# A minibinder on the strand edge of a Phytophthora PH domain-containing protein

The surface covered by this binder is a stretch of β-structure on a PH domain-containing protein from Phytophthora. It offers a strand edge with free backbone groups and, beside it, aromatic and aliphatic side chains bordered by charged ones.

Target sequence: MRTMGSVWCQADPHSTKFLSASRALQAAIAMHIVEGYLYRRGRHLKSWRRRFFIFEDGMLLYKKNDDTTSRVLDEDRVFDILYWSGRPHGLCLKLRGDRLIYLTARSEEDATRWHDTIESYLTEQRCIEDLRRALCRGRLPSIRESVSELARFE

Starting binder, 83 residues: MIEDLFNSLSPEMRKKVTILDPEGLTLDDFDGPIFYRREGSTFFVLARKDGKLYGLITDSDRNVLGMLEIPADEKKAINEFFQ

Backbone model:
């Protein structure tokens, strides 16, 4: 009977079996995309500006409008998201360097759609990182550590 | 129940918080939630009351199921809720 860690540790990265599993994993995680108009809190706390936001697999960018020729005004990677209660349908996103941005959606349905898409991405990335870490440790030439790590990986 | 929120805190913060009896409180008894995160059928909530900051576990009906006091400024408390 073979453990999952043993299969991964012996897998040739060029083998058909390894490539198929990698592609299946990528397909499972590839579709975290949400876009639409949101209101972004401006530099002054009373100022709210409507922007067209696009989130795709961890990257958030926004433009003045949805026109394909409209210039990207800002972009950054999203590291976390919380609901924010300062405004109806409020969200707060954590970006690079602990920068926070405050957004409101036009409805609770929209806020939930944005939140759930981003949270699903973040949760999936945490799971992938845990799996990658376990597999990489299983490839190290430490018999004792390799066995311990595999036993902890469900 | 409150153990889940407690364990979500950094080790340093765990040594400082005070676990309290929710005493039948609801979110309406607080000066307002600041941030919240859904955790299954419950919510982890950062809220203010009487100039103090609290971490709460609530149900979907806004009942407080678990409560702890966070003896930190707002910026530090917010960072404990982000991951």
């Amino acid at each position: 009977m073979r453990t999952m860690g043993s299969v991964w540790c012996q897998a040739d990265p060029h083998s058909t079996k390894f490539l198929s599993a990698s592609r299946a994993l990528q397909a499972a995680i590839a579709m975290h995309i949400v876009e639409g108009y949101l209101y972004r809190r401006g530099r002054h706390l009373k100022s709210w500006r409507r922007r067209f936001f696009i989130f795709e697999d961890g990257m958030l960018l926004y433009k003045k409008n949805d026109d394909t020729t409209s210039r990207v005004l800002d972009e950054d990677r999203v590291f976390d998201i919380l609901y924010w209660s300062g405004r109806p349908h409020g969200l707060c996103l954590k970006l690079r360097g602990d920068r926070l941005i405050y957004l409101t959606a036009r409805s609770e349905e929209d806020a939930t759609r944005w939140h759930d898409t981003i949270e699903s991405y973040l949760t999936e990335q945490r799971c992938i990182e845990d799996l990658r870490r376990a597999l990489c440790r299983g490839r190290l030439p430490s018999i004792r550590e390799s066995v311990s790590e595999l036993a902890r990986f469900e | 129940m409150i153990e889940d929120l407690f364990n979500s805190l950094s080790p340093e913060m765990r040594k400082k918080v005070t676990i309290l009896d929710p005493e039948g409180l609801t979110l309406d008894d607080f000066d307002g939630p600041i941030f919240y995160r859904r955790e299954g059928s419950t919510f982890f909530v950062l809220a203010r009351k009487d100039g103090k900051l609290y971490g709460l576990i609530t149900d979907s009906d806004r009942n407080v199921l678990g409560m702890l006091e966070i003896p930190a400024d707002e910026k530090k408390a917010i960072n404990e809720f982000f991951q």

All structures and binding outcomes here are computational estimates, and none has been measured.

In the starting model, binder I34 and Y36 form backbone hydrogen bonds with the backbone of target S85 and Y83. Binder F35 lies against target L82, W84, C92 and Y102, and binder R37 forms a salt bridge with target D80. The binder's third helix contributes F82, next to the terminal Q83. Each variant is made from the best design so far, called the working design, and compared with it.

## The paired strand and the C-terminus

The first variant combines Y36→L and R38→Y in the first strand with Q83→E at the terminus, and predicted affinity falls sharply. Beforehand, Y36 rests on target Y83, Q83 makes a backbone hydrogen bond to target D80, and R38 has no lasting contact. The variant cannot be placed reliably on the target. A new carboxylate near D80 may be repelled, but the three effects cannot be separated.

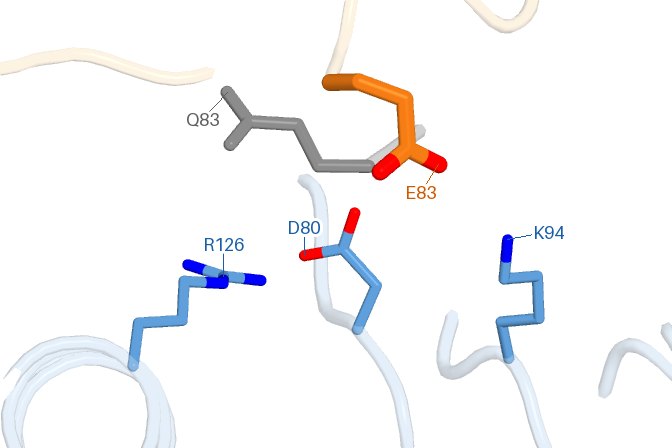
Binder Q83→E, overlaid on the earlier pose near target D80, K94 and R126, with the old side chain gray, the new one orange and target residues blue. Each close-up shows one of several predicted models, with close polar atoms joined by dashes; some don't hold up in repeat predictions, and the text doesn't count them.

Y36→L alone gives a poorer predicted binder. Leucine keeps both the backbone pairing and the packing with target Y83, although binder P33 stops packing against target S85. A flat ring probably suits this spot better than a branched chain. The loss is smaller than before, suggesting that the other substitutions added to the earlier one.

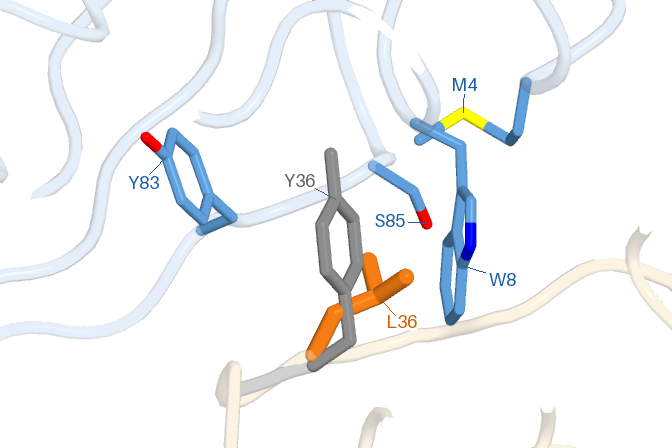
Binder Y36→L in the new pose, with target M4, W8, Y83 and S85.

With P33→E in the loop before the strand, Y36→H within it and F82→N in the third helix, the design is much less likely to bind, by the model. P33 originally touches target S85, and F82 lies among target D80, I81, L82, C92, K94 and L100. No dependable binding geometry emerges. A small amide would cover that patch poorly, though the other changes may matter too.

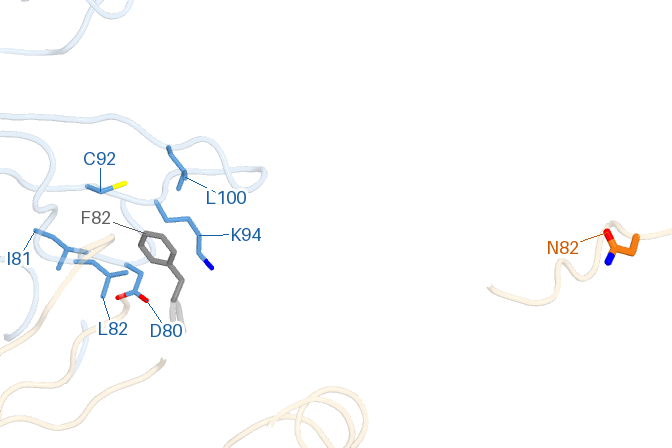
Binder F82→N, overlaid on the earlier pose among target D80, I81, L82, C92, K94 and L100.

L25→M in a loop, F35→Q in the first strand and T42→V in the second together rank far lower. Only F35 has steady target contacts to lose, and the variant's placement is uncertain. The likeliest cause is the exchange of a ring for a polar amide beside target W84 and Y102, although this is not isolated.

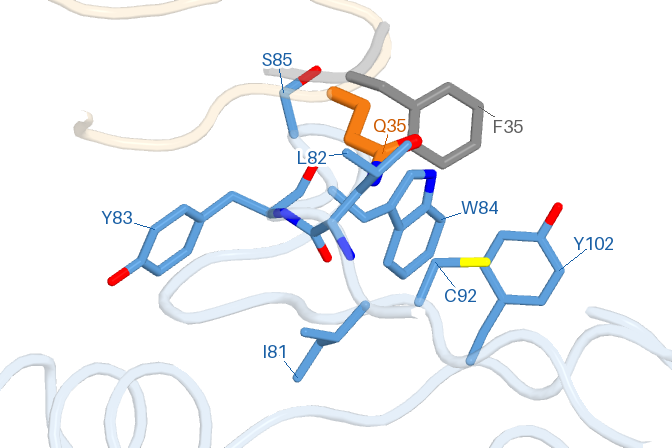
Binder F35→Q, overlaid on the earlier pose beside target L82, W84, C92 and Y102.

## The third helix and the first strand

N79→S, in the third helix, leaves predicted affinity about the same. Neither short polar side chain engages the target consistently, and the starting sequence remains the working design.

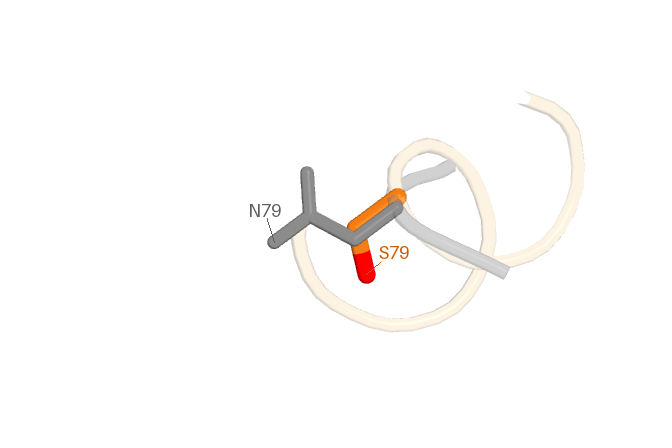
Binder N79→S, with no target residue near enough to be drawn.

Predicted affinity decreases greatly when the loop substitutions G24→D and I34→V accompany F35→Q. G24 has no regular contact and I34 pairs with target S85 through its backbone, which valine could in principle also do. Yet the model finds no convincing complex. Suspicion again falls on glutamine at position 35, now shared by two large losses.

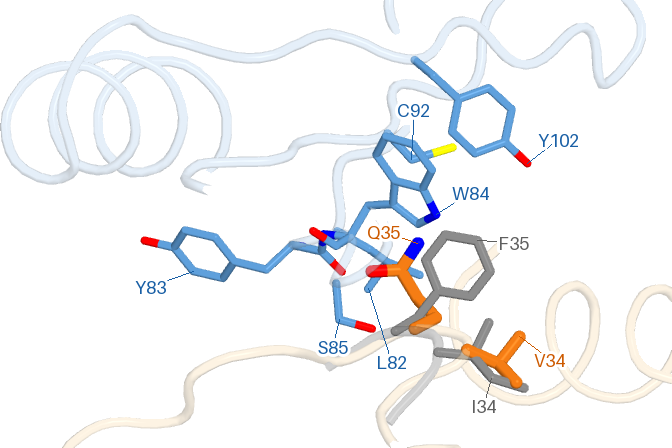
Binder F35→Q and I34→V, overlaid on the earlier pose near target L82, W84, S85 and Y102.

With N79→F, predicted affinity rises. Where asparagine had no steady partner, phenylalanine packs against target K94, D98 and L100. The binder shifts: its K75 now touches target D98 and hydrogen-bonds to that backbone, its P33 moves from target S85 to W84, and its F35 leaves target L82. Since serine made no difference, the gain plausibly comes from a nonpolar side chain large enough to reach the leucine and the lysine's hydrocarbon stem. This variant becomes the working design.

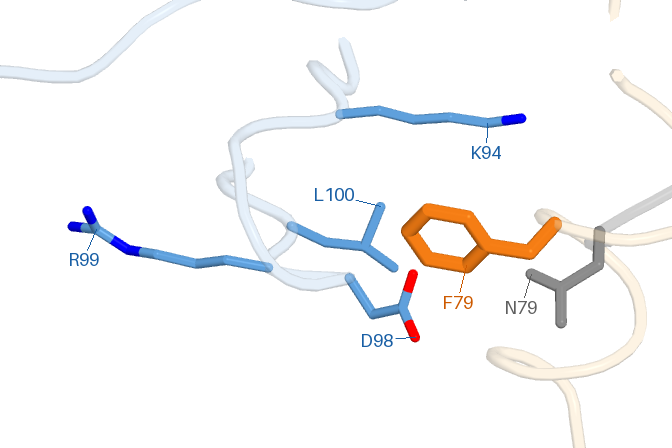
Binder N79→F with target K94, D98, R99 and L100.

Q83→E, now on its own, makes a much poorer predicted binder. In the shifted pose, glutamine only grazes target K94. Glutamate touches target M1 and sits close to target D80, where repulsion between like charges is a reasonable explanation. Binder R37 gains a hydrogen bond to the backbone of target I81, but binder K75 and I78 lose their contacts with target D98 and L100, respectively.

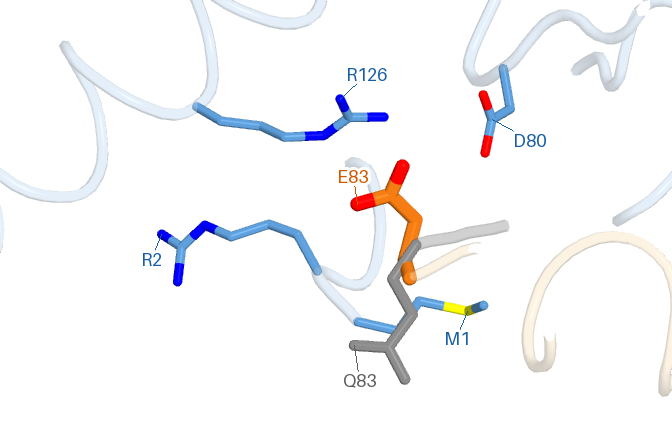
Binder Q83→E in the new pose, with target M1, R2, D80 and R126.

I78→L, in the third helix, ranks lower. Isoleucine leans on target L100 and makes a backbone hydrogen bond to target K94, while leucine gives up both and meets target L82. Because the two are isomers, the difference appears to lie in side-chain shape.

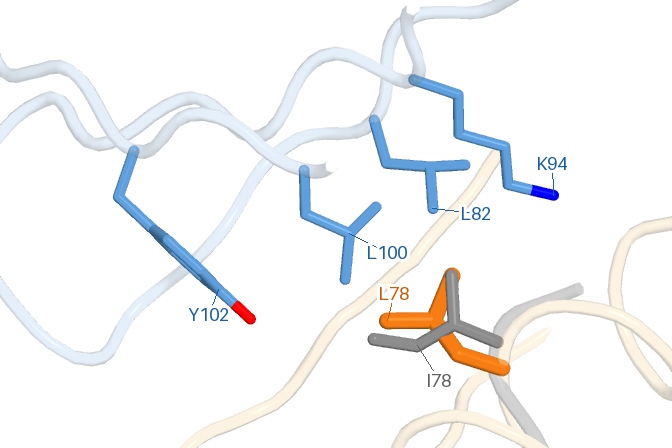
Binder I78→L with target L82, K94, L100 and Y102.

## The helices and the salt bridge

M13→F, in the second helix, brings a large increase in predicted affinity. Neither residue contacts the target steadily, and the only addition is packing between binder P33 and target G86. The contacts do not explain a gain of this size. F13 joins F79 in the working design.

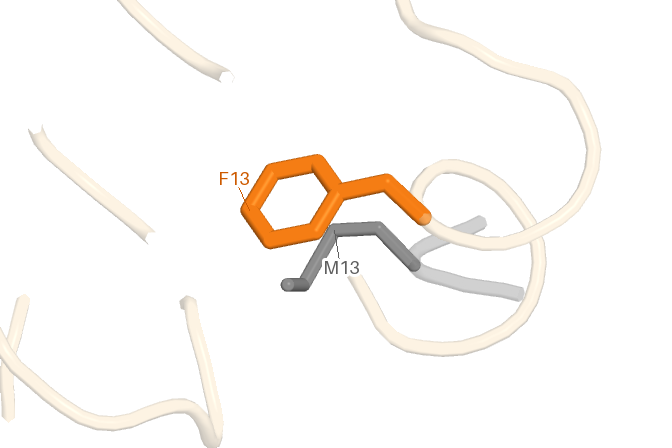
Binder M13→F, with no target residue close enough to be shown.

I78→L is tried on this new background, and predicted affinity falls steeply. Leucine touches both target L82 and L100 this time, but the backbone hydrogen bond to target K94 again disappears. As the pose shifts, binder P33 trades target G86 for a hydrogen bond to S85, and binder F35 regains target L82. Binder I34 and K75 lose hydrogen bonds to target S85 and D98, respectively. Nonpolar contact at position 78 seems insufficient if the helix sits differently.

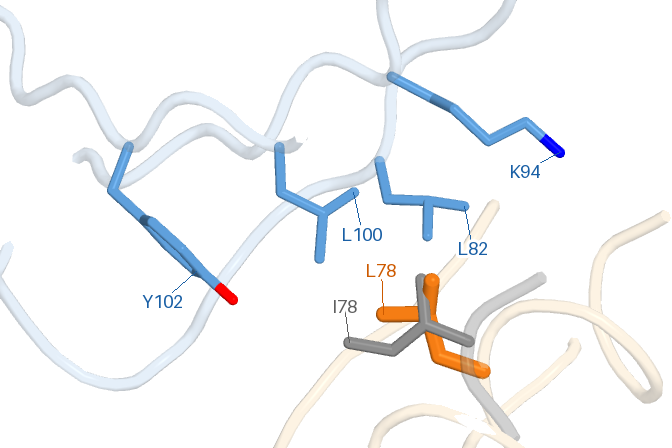
Binder I78→L among target L82, K94, L100 and Y102.

By the model, R37→H in the first strand makes the design far less likely to bind. Arginine pairs with target D80 and lies along target L82, whereas the histidine variant has no reliable pose. Shorter and mostly uncharged at neutral pH, histidine presumably cannot replace the salt bridge.

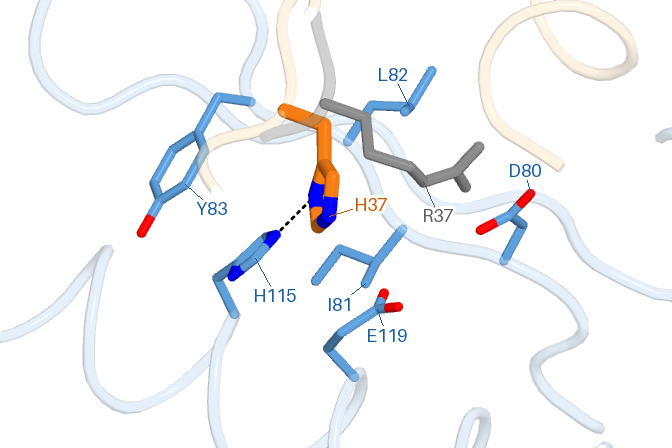
Binder R37→H near target D80, I81, L82 and Y83.

I78→V ranks far below the working design. Valine keeps the backbone hydrogen bond to target K94 but no longer reaches target L100. Binder P33, I34 and F35 change their contacts as they did in the latest leucine variant. Taken together, these results suggest that position 78 needs both the length and the branching pattern of isoleucine.

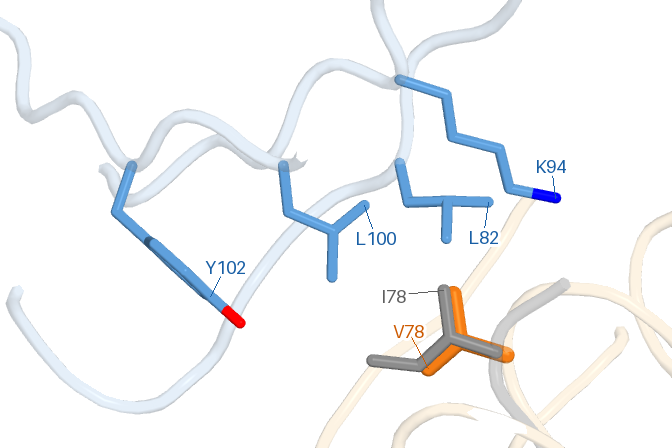
Binder I78→V with target L82, K94, L100 and Y102.

## The aromatic patch and its flanking loops

L20→V in a loop, F35→Y in the first strand and F44→M in the second yield a better predicted binder. Positions 20 and 44 have no steady target contact before or after. Tyrosine retains the ring's packing against target W84, C92 and Y102, recovers target L82 and adds a hydrogen bond to Y102. Unlike glutamine, it supplies a polar group while keeping the aromatic surface. That makes it a plausible source of the gain, though its share is not isolated. All three substitutions are carried forward.

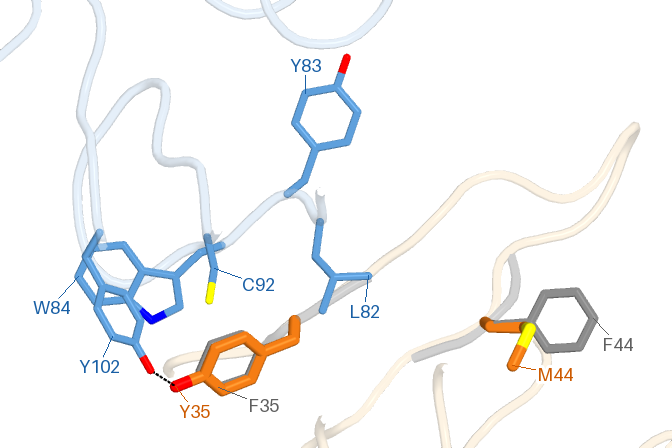
Binder F35→Y and F44→M with target L82, Y83, W84, C92 and Y102.

P33→I and I34→L in the loop, together with K75→R in the third helix, decrease predicted affinity substantially. Proline had nestled against target W84 and G86, while isoleucine merely brushes target S85. L34 keeps the backbone pairing with S85 but loses a further hydrogen bond to it. R75 still bonds to the backbone of target D98 without packing against it. The binder moves, and its F82 loses a backbone hydrogen bond to target K94. The damage may be spread over both loop and helix.

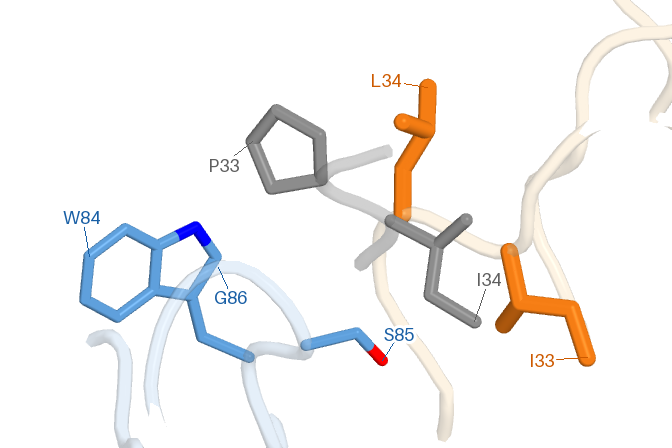
Binder I34→L and P33→I beside target W84, S85 and G86.

A variant with the loop substitutions E23→S and I34→Y, plus A47→P in the second strand, ranks much lower. Of the original residues, only I34 engages the target, at S85, and the new complex is too uncertain to interpret. Proline lacks the amide hydrogen used in strand pairing and may disturb the binder's fold, while the bulky tyrosine could also interfere.

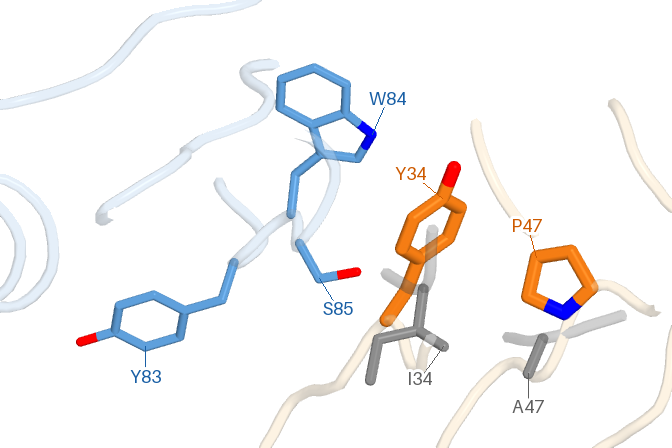
Binder I34→Y and A47→P, overlaid on the earlier pose near target Y83, W84 and S85.

When I34→E is combined with F79→D and F82→H in the third helix, predicted affinity falls by a wide margin. E34 keeps its backbone bonds and gains contacts with target S85. H82 hydrogen-bonds to target D80 and touches target L82, C92 and K94, but the pose shifts, and binder positions 78 and 82 both lose their backbone bonds to K94. D79 scarcely reaches the patch that phenylalanine covered and brings a negative charge toward target D98. The added contacts apparently cannot offset these losses.

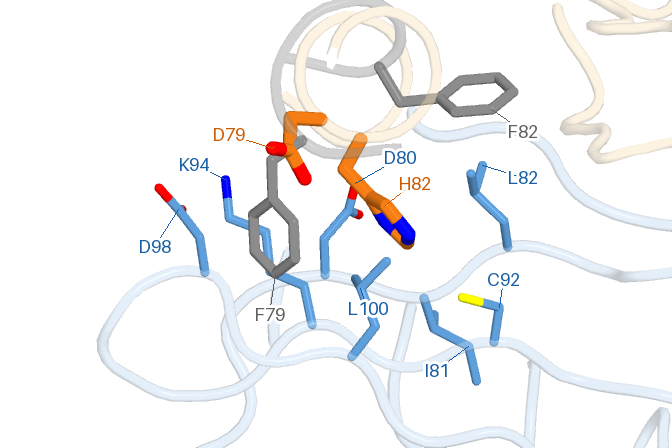
Binder F82→H and F79→D among target D80, L82, C92, K94, D98 and L100.

## The interface as a whole

The best design carries M13→F, L20→V, F35→Y, F44→M and N79→F. It ranks far higher than the start, and its interface is predicted with confidence.

Final sequence: MIEDLFNSLSPEFRKKVTIVDPEGLTLDDFDGPIYYRREGSTFMVLARKDGKLYGLITDSDRNVLGMLEIPADEKKAIFEFFQ

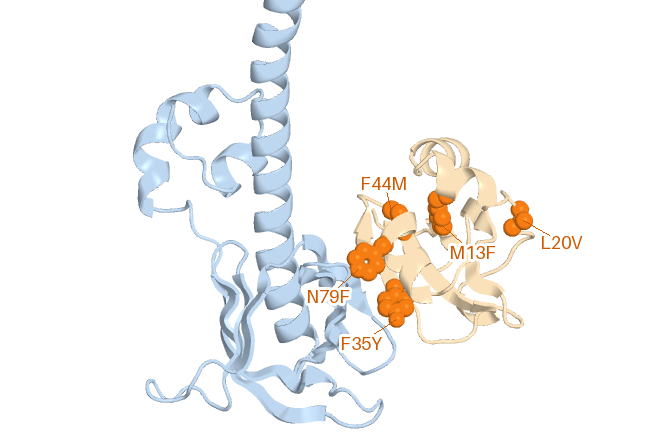
The final complex, with the target pale blue, the binder pale orange and side chains that differ from the start as orange spheres.

The predictions favor a binder that pairs its backbone with target Y83 and S85 through positions 36 and 34, with tyrosine preferred to leucine at 36. They favor an aromatic ring at 35 against target W84 and Y102, where tyrosine can add a hydrogen bond, and arginine at 37 facing target D80. On the third helix, they favor isoleucine at 78 and phenylalanine at 79 over target K94 and L100. Phenylalanine at 13 also helps, for reasons the contacts leave open. Support for keeping binder P33, K75 and F82 comes only from combined substitutions.

By the model, the changes to avoid are an acidic residue at binder position 83 near target D80, histidine in place of the salt-bridging arginine, and even conservative replacements of I78. Less certainly, the predictions also disfavor trading the rings at 35, 79 and 82 for smaller polar side chains, or placing proline in the second strand.